# Nanobody substitutions against a gammaproteobacterial ABM domain

The target was an ABM domain-containing protein from Gammaproteobacteria. Its binding site spanned a helical stretch, the loop that follows it and neighbouring strands.

Target sequence: MSNKAVTHIGTLYAKPEHVDNLIQSFEGLKQAAGYISHECFRDLEDSNKLTLVEQWESKRDHENFVNAFSEEVMEQWLGMLSQEGEDSYYEKL

Starting nanobody (VHH): EVQLVESGGGLVQPGGSLRLSCAASGFRIILRGMSWVRQAPGKGLEWVSYISAGFDRTNYADSVKGRFTISRDNSKNTLYLQMNSLRAEDTASYYCARSISFSSDFDVWGQGTLVTVSS

Predicted structure:
């Protein structure tokens, strides 16, 4: 169901000079409508590889959050990354 | 207003080529993942190709690898699909679609352009 709570899990690859700023930027999640919680994990073999596990009231709320970024903010955020990451939505069992 | 408009479809013989265009307005296509998706008459949607936000990483369905090339011209805000060595099974309506960031789901679709491959 599109209004059911979901887990969003994403892997992000940061440029070394930007990894701390990228981590700090995740604080912005707390202001989003439908945000529940998040945890951020650093890969033990690549300190610039992060996994972000997020809980949202719905998939739509996460989509609205992402789509609300201005193009300036999105461009700055993409500039902190070294390559394309991955992400998916999950149902908590 | 966000809009995608496809063009370049038509009738072509097997072995022929076409280049499809997708003019984007209301957003900059470099900032979003973009895909081509096709629908053969009476069939479901089939994903064809993807190009990533910001990195120009491309992926293709196995059925089109080596024959189709996705690209974009950021100065014209336009996505392209170069289709070579066309086959009858490539006959479909072709849609460009904008990905939601970090997702393969699509939030904006074009109207489609029809490609007919027939001898």
């Amino acid at each position: 169901m599109s209004n059911k709570a979901v887990t969003h899990i994403g892997t992000l690859y940061a440029k070394p000079e930007h990894v701390d700023n990228l981590i700090q930027s995740f604080e912005g999640l707390k202001q989003a409508a439908g945000y529940i919680s998040h945890e951020c994990f650093r890969d033990l073999e690549d300190s610039n590889k992060l996994t972000l596990v997020e809980q949202w009231e719905s998939k739509r709320d996460h989509e609205n959050f992402v789509n609300a970024f201005s193009e300036e903010v999105m461009e700055q955020w993409l500039g902190m990354l070294s390559q394309e990451g991955e992400d998916s939505y999950y149902e908590k069992l | 207003e966000v809009q995608l408009v496809e063009s370049g479809g038509g009738l072509v013989q097997p072995g022929g080529s076409l280049r499809l265009s997708c003019a984007a307005s209301g957003f900059r296509i470099i900032l979003r993942g973009m895909s081509w998706v096709r629908q053969a008459p009476g069939k479901g949607l089939e994903w064809v190709s993807y190009i990533s936000a910001g990195f120009d990483r491309t992926n293709y369905a196995d059925s089109v690898k080596g024959r189709f090339t996705i690209s974009r011209d950021n100065s014209k805000n336009t996505l392209y699909l170069q289709m070579n060595s066309l086959r009858a099974e490539d006959t479909a309506s072709y849609y460009c679609a904008r990905s939601i960031s970090f997702s393969s789901d699509f939030d904006v679709w074009g109207q489609g352009t029809l490609v007919t491959v027939s001898s």

Numbering ran sequentially along each chain, with no antibody scheme applied. All structures and binding outcomes here were computed, and none was measured. Each mutant was compared with its parent, the best design up to that point. Substitutions always refer to the nanobody.

## 1. R32F

R32F replaced a CDR1 arginine that hydrogen-bonded to target N67. According to the structural model, it greatly decreased binding, and the parent was kept. The mutant could not be placed reliably. Phenylalanine cannot donate a hydrogen bond and probably suited this polar spot poorly.

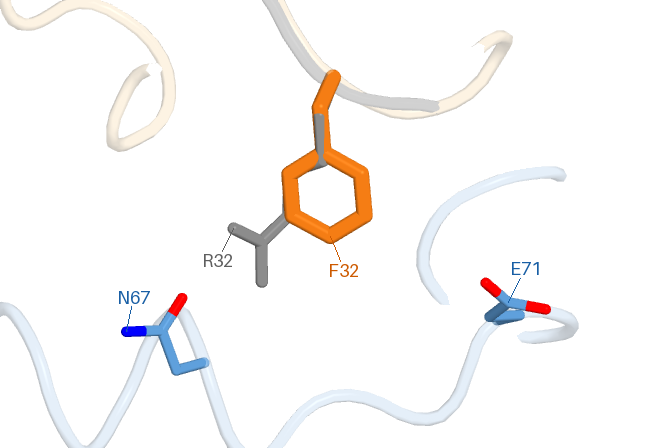
R32F laid onto the parent's pose near target N67 and E71, with the old side chain gray, the new one orange and target residues blue. Dashes in these pictures mark polar contacts in a single prediction; only those that persist from model to model count as bonds in the text.

## 2. F55V

F55V shortened a CDR2 residue that lay against the target loop from L81 to E84. Predicted binding strength was far lower than for the parent, which stayed. No dependable pose emerged. Valine may have covered too little of the loop, with nothing in this parent to compensate.

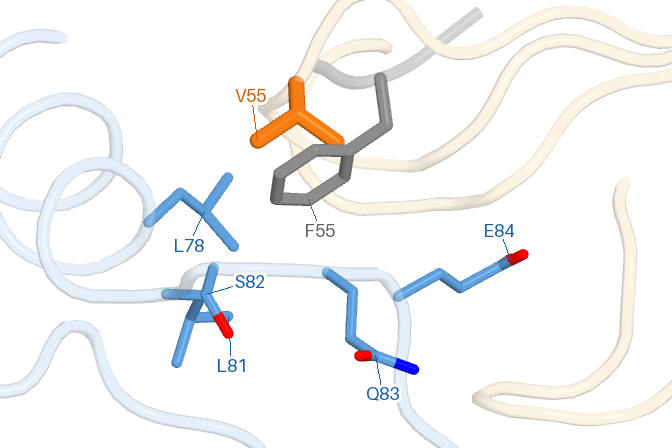
F55V beside target L78 and the L81 to E84 loop.

## 3. R28K/L31Y/I100P/S101V

In CDR1, R28 had a backbone hydrogen bond to target E71 and a salt bridge to E75, and L31 rested against both. In CDR3, I100 contacted target E63, while S101 grazed V66 and D87. The computed binding call for R28K/L31Y/I100P/S101V was a loss, so it was dropped. Its pose was uncertain, and no single substitution could be blamed.

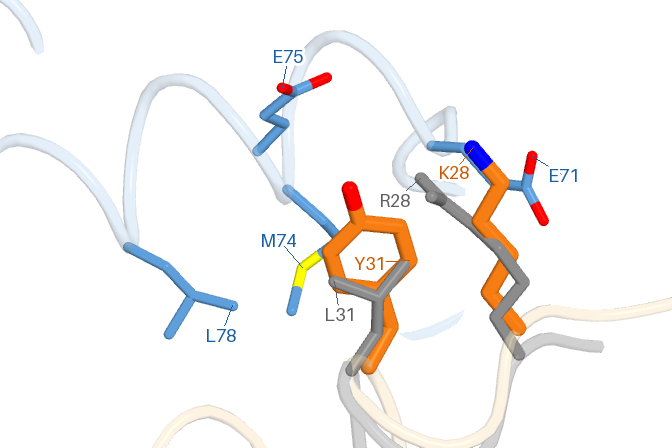
L31Y and R28K near target E71, M74, E75 and L78.

## 4. R28K/A53S/F55M/S103Y

This mutant altered R28, at target E71 and E75, and F55, on the target loop. It also changed A53, which brushed target L78, and S103, whose backbone hydrogen-bonded to target D87. The model predicted much weaker binding, and the parent remained. With all three CDRs altered and no reliable pose, the cause was unresolved.

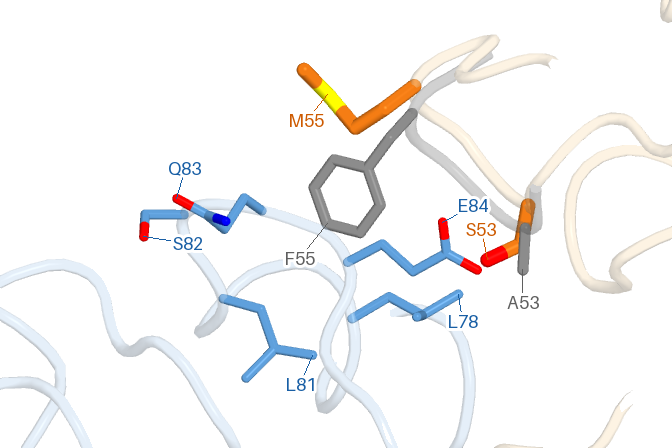
F55M and A53S laid onto the parent's pose near target L78 and L81 to E84.

## 5. Y50F/G54V

Y50F/G54V changed two CDR2 residues: Y50 touched and hydrogen-bonded to target E84, while G54 had no stable contact. Modelled binding strength fell far below the parent's, and the pair was set aside. The model found no convincing placement. Losing the tyrosine hydroxyl or restricting the backbone at 54 might have mattered in this background, but the two were not separated.

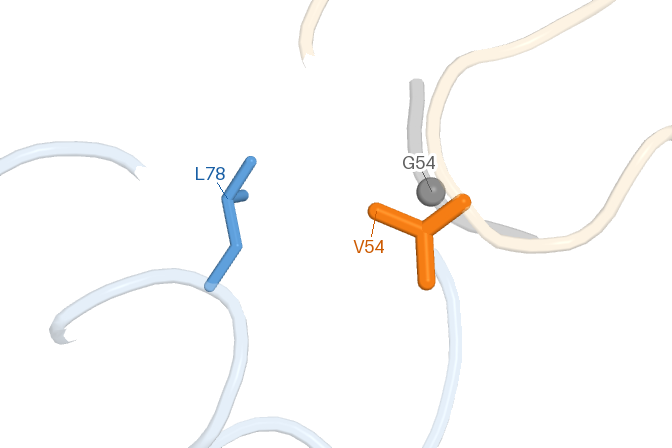
G54V beside target L78.

## 6. S104K/D105S

In CDR3, S104 made no lasting contact, while D105 formed a salt bridge with target K59 but sat near the like charge of E63. The predicted binding call for S104K/D105S was a gain, and it became the parent.

S105 hydrogen-bonded to target K59 and contacted Y89, while K104 found no steady partner. Nearby, I100 reached target V66, and S101 and S103 added contacts with D87. Relieving repulsion from E63 may have helped, as may a more positive loop facing an acidic surface. Neither substitution was tested alone.

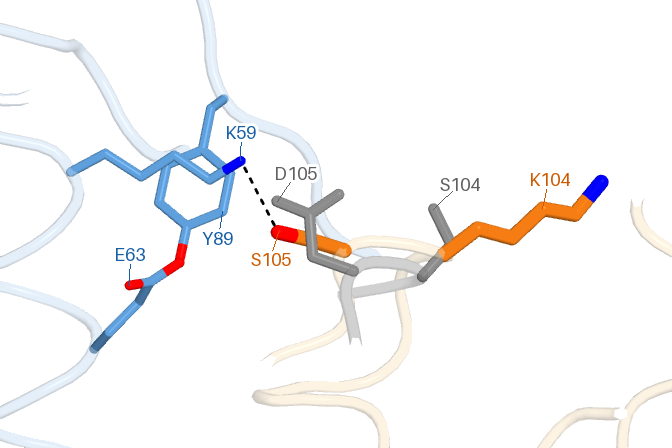
D105S and S104K near target K59, E63 and Y89.

## 7. F27L/F55H

F27L/F55H replaced a CDR1 residue that skimmed target E71 and the CDR2 ring lying on L81, Q83 and E84. According to the model, binding decreased sharply, so the parent stood. No trustworthy pose was obtained. Poorer loop coverage or a change in CDR1 shape could each have contributed.

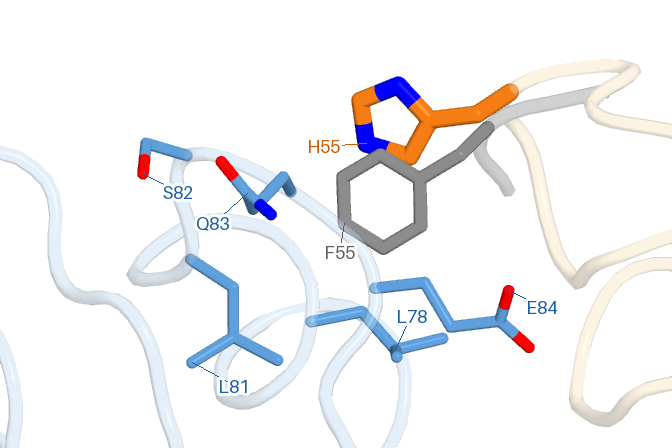
F55H laid onto the parent's pose near target L78 and L81 to E84.

## 8. R32Y/S101G

R32Y/S101G changed the residues that hydrogen-bonded to target N67 and D87, respectively. Binding was predicted to be much weaker than for the parent, and the mutant was discarded.

Y32 only grazed target E71, and G101 had no stable contact. I100 also lost target V66, and S105 lost K59 and Y89, suggesting that CDR3 had loosened beyond the substituted position.

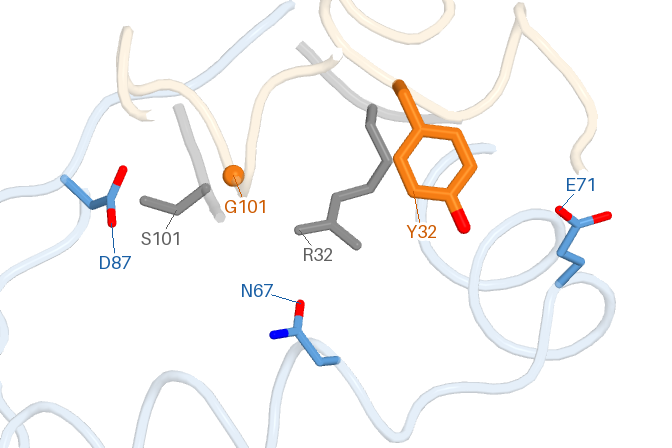
R32Y and S101G near target N67, E71 and D87.

## 9. G54V

G54V, now alone, added a side chain where CDR2 had no steady target contact. The computed binding call was a gain, and the substitution was carried forward.

V54 settled against target L78, although F102 lost contact with W77. Covering an exposed leucine with a small hydrophobic group probably supplied the benefit. The contrast with mutant 5 could reflect either the absence of Y50F or the revised CDR3.

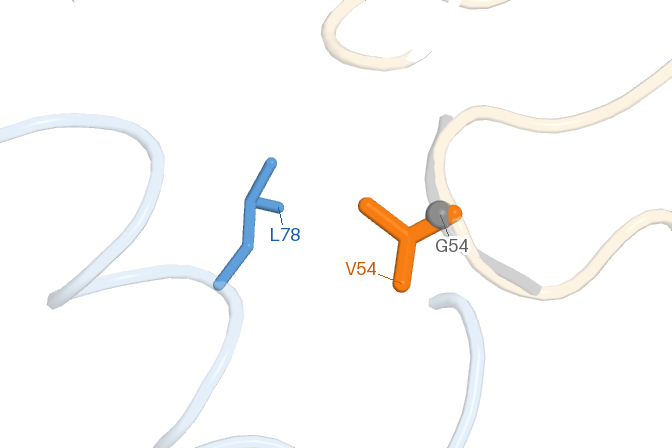
G54V next to target L78.

## 10. R32D

R32D reversed the charge of the residue that hydrogen-bonded to target N67. The structural model predicted a large drop in binding, and the parent was retained. The mutant had no reliable pose. Aspartate probably lacked arginine's reach and hydrogen-bond donors, and it brought negative charge toward an acidic helix.

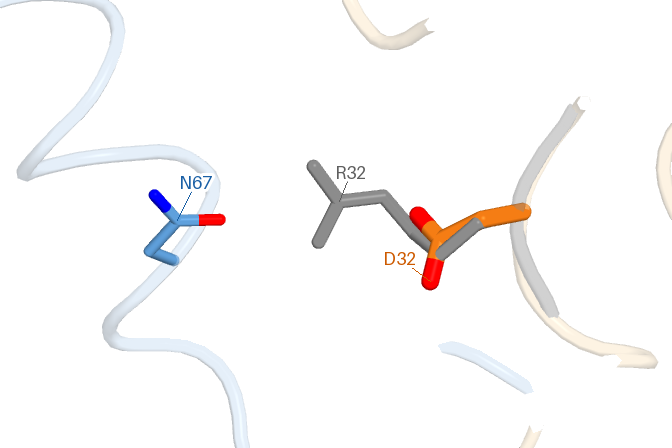
R32D laid onto the parent's pose beside target N67.

## 11. S101L

S101L replaced the CDR3 serine that hydrogen-bonded to target D87. Predicted binding strength rose above the parent's, making this the new parent.

L101 lay against target V66 and D87. F102 regained W77 and R28 added a salt bridge to E71, while F55 lost S82. Filling the space between helix and strand apparently outweighed the lost hydrogen bond.

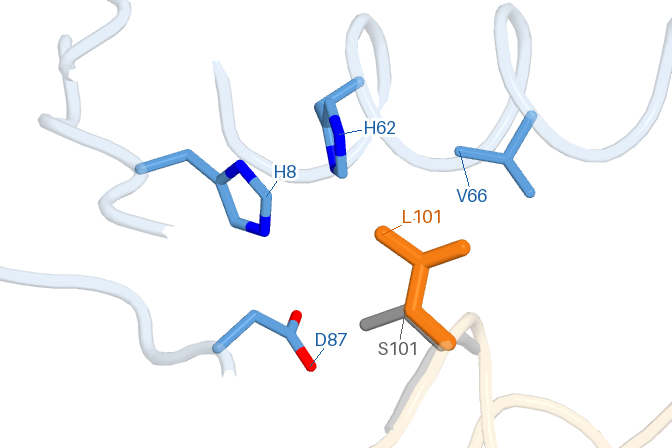
S101L among target H8, H62, V66 and D87.

## 12. R32H/F55N/L101V/S105N

Here R32 had bonded to target N67, F55 had covered the target loop, L101 had touched V66 and D87, and S105 had engaged K59 and Y89. The modelled binding call for R32H/F55N/L101V/S105N was a heavy loss, leaving the parent in place. The pose was unresolved. Losing R32 was a plausible cause given earlier mutants, but it was not isolated.

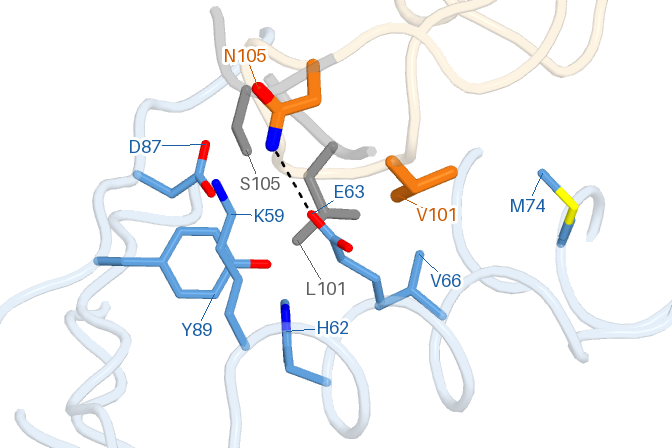
L101V and S105N near target K59, E63, V66, D87 and Y89.

## 13. R57D

R57D reversed a CDR2 charge that formed a salt bridge with target E84. According to the model, binding was essentially unaffected, and the parent kept R57.

D57 sat near the like charge of E84, and R28 lost its salt bridge to target E71. The contacts did not explain this tolerance, though they suggested that the R57 pairing contributed little.

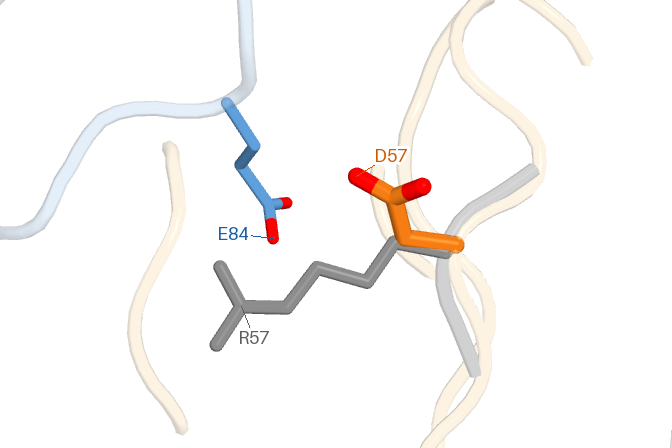
R57D beside target E84.

## 14. R28K/V54G/L101V/F102W

In the parent, R28 paired with target E71 and E75, V54 touched L78, and L101 met V66 and D87. F102 contacted target L12, W77 and E84 to E86, with a backbone hydrogen bond to D87. Computed binding strength for R28K/V54G/L101V/F102W was far lower, and it was not kept.

No credible pose emerged. Undoing the valine at 54 probably hurt, and tryptophan may have crowded the space at 102, but individual effects were unknown.

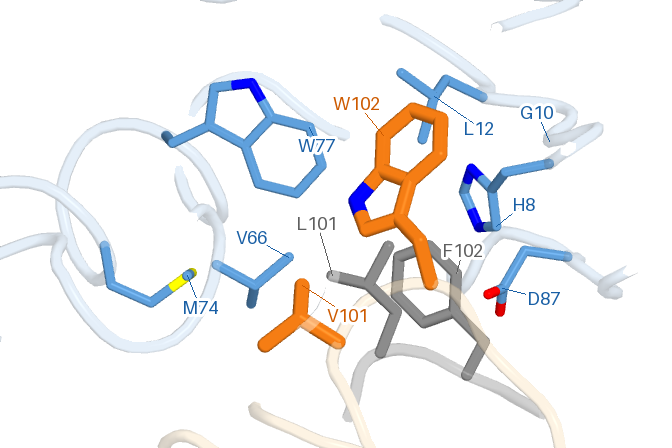
F102W and L101V laid onto the parent's pose near target L12, V66, W77 and D87.

## 15. Y50F/F55N/D56G/S105Y

In CDR2, Y50 hydrogen-bonded to target E84, F55 lay on the target loop, and D56 had no steady contact. In CDR3, S105 engaged target K59 and Y89. The predicted binding call for Y50F/F55N/D56G/S105Y was a gain, and all four were carried forward.

Y105 rested on target S88 and Y89 and hydrogen-bonded to the Y89 backbone. F50 still touched target E84, while S52 gained a hydrogen bond to it. N55 only skimmed the loop and G56 had no stable contact, but A53 now met target L78 and V54 moved from L78 to L81. R28 lost its hydrogen bond to target E71 and its salt bridge to E75. The new strand contacts and a resettled CDR2 may together have made F55 dispensable, though no substitution could be credited alone.

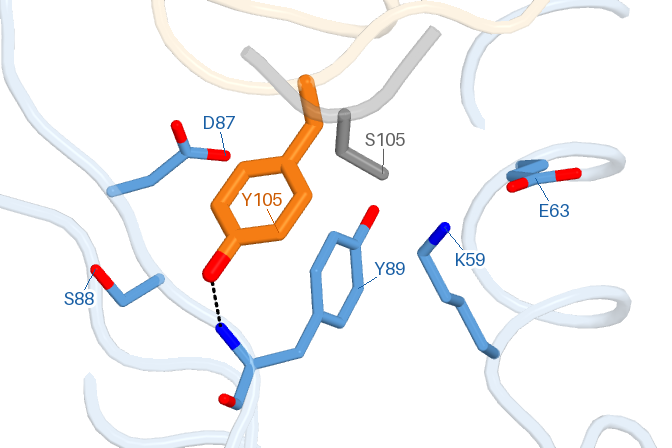
S105Y near target K59, E63, D87, S88 and Y89.

## 16. L101M/F102V

By now L101 lay against target W77, and F102 contacted L12, L81 and E84 to D87. The model predicted that L101M/F102V greatly decreased binding, so the parent stayed.

M101 met target H62, V66 and D87, while V102 retained only E86 and D87. S103 lost its backbone hydrogen bond to target E84. New contacts from R28 to E75 and I100 to V66 did not compensate. Withdrawal from the hydrophobic L12, W77 and L81 was the likely cost, although the substitutions were not separated.

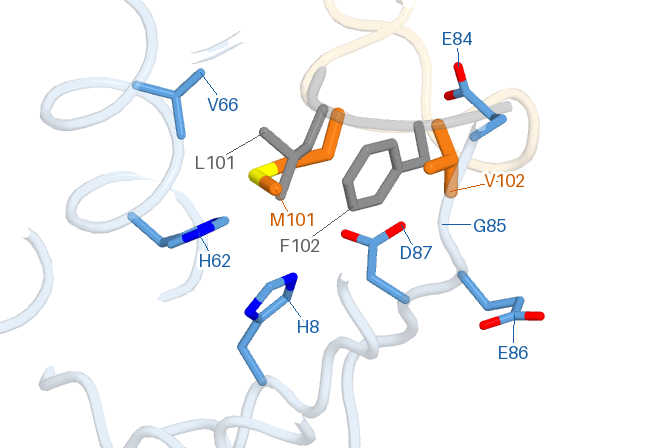
F102V and L101M near target H62, V66 and E84 to D87.

## The final design and what the predictions favor

Mutant 15 was the best overall, with a confidently modelled interface and far better predicted binding than the start. It carried Y50F/G54V/F55N/D56G/S101L/S104K/D105Y.

Final sequence: EVQLVESGGGLVQPGGSLRLSCAASGFRIILRGMSWVRQAPGKGLEWVSFISAVNGRTNYADSVKGRFTISRDNSKNTLYLQMNSLRAEDTASYYCARSILFSKYFDVWGQGTLVTVSS

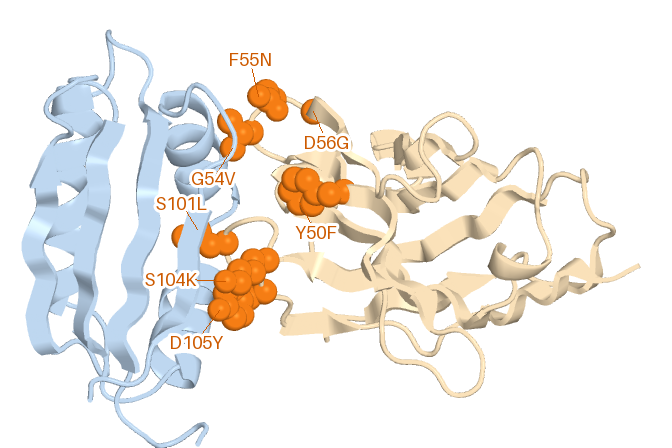
The final complex, with the target pale blue, the nanobody pale orange and side chains that differ from the start as orange spheres.

The predictions favored hydrophobic side chains over the target's nonpolar patch: L101 against W77, F102 against L12 and L81, and the small A53 and V54 against L78 and L81. The gains at 54 and 101 were shown individually, whereas F102 was only changed in combinations.

Around this patch they favored polar partners. Nanobody R32, R98 and D107 hydrogen-bonded to target N67, S52 and the S103 backbone to E84, and K104 to S88. Y105 supplied an aromatic contact and a hydrogen bond at target Y89, while R28 and L31 covered E71. The starting salt bridges to target K59 and E84 appeared dispensable.

The clearest change to avoid was replacing R32, since every such mutant was predicted to bind far more weakly. Mutants that changed F102 or shrank residue 101 also fared poorly, though always with other substitutions present. Replacing F55 was tolerated only alongside other CDR2 changes and Y105, so the predictions favored keeping that set together.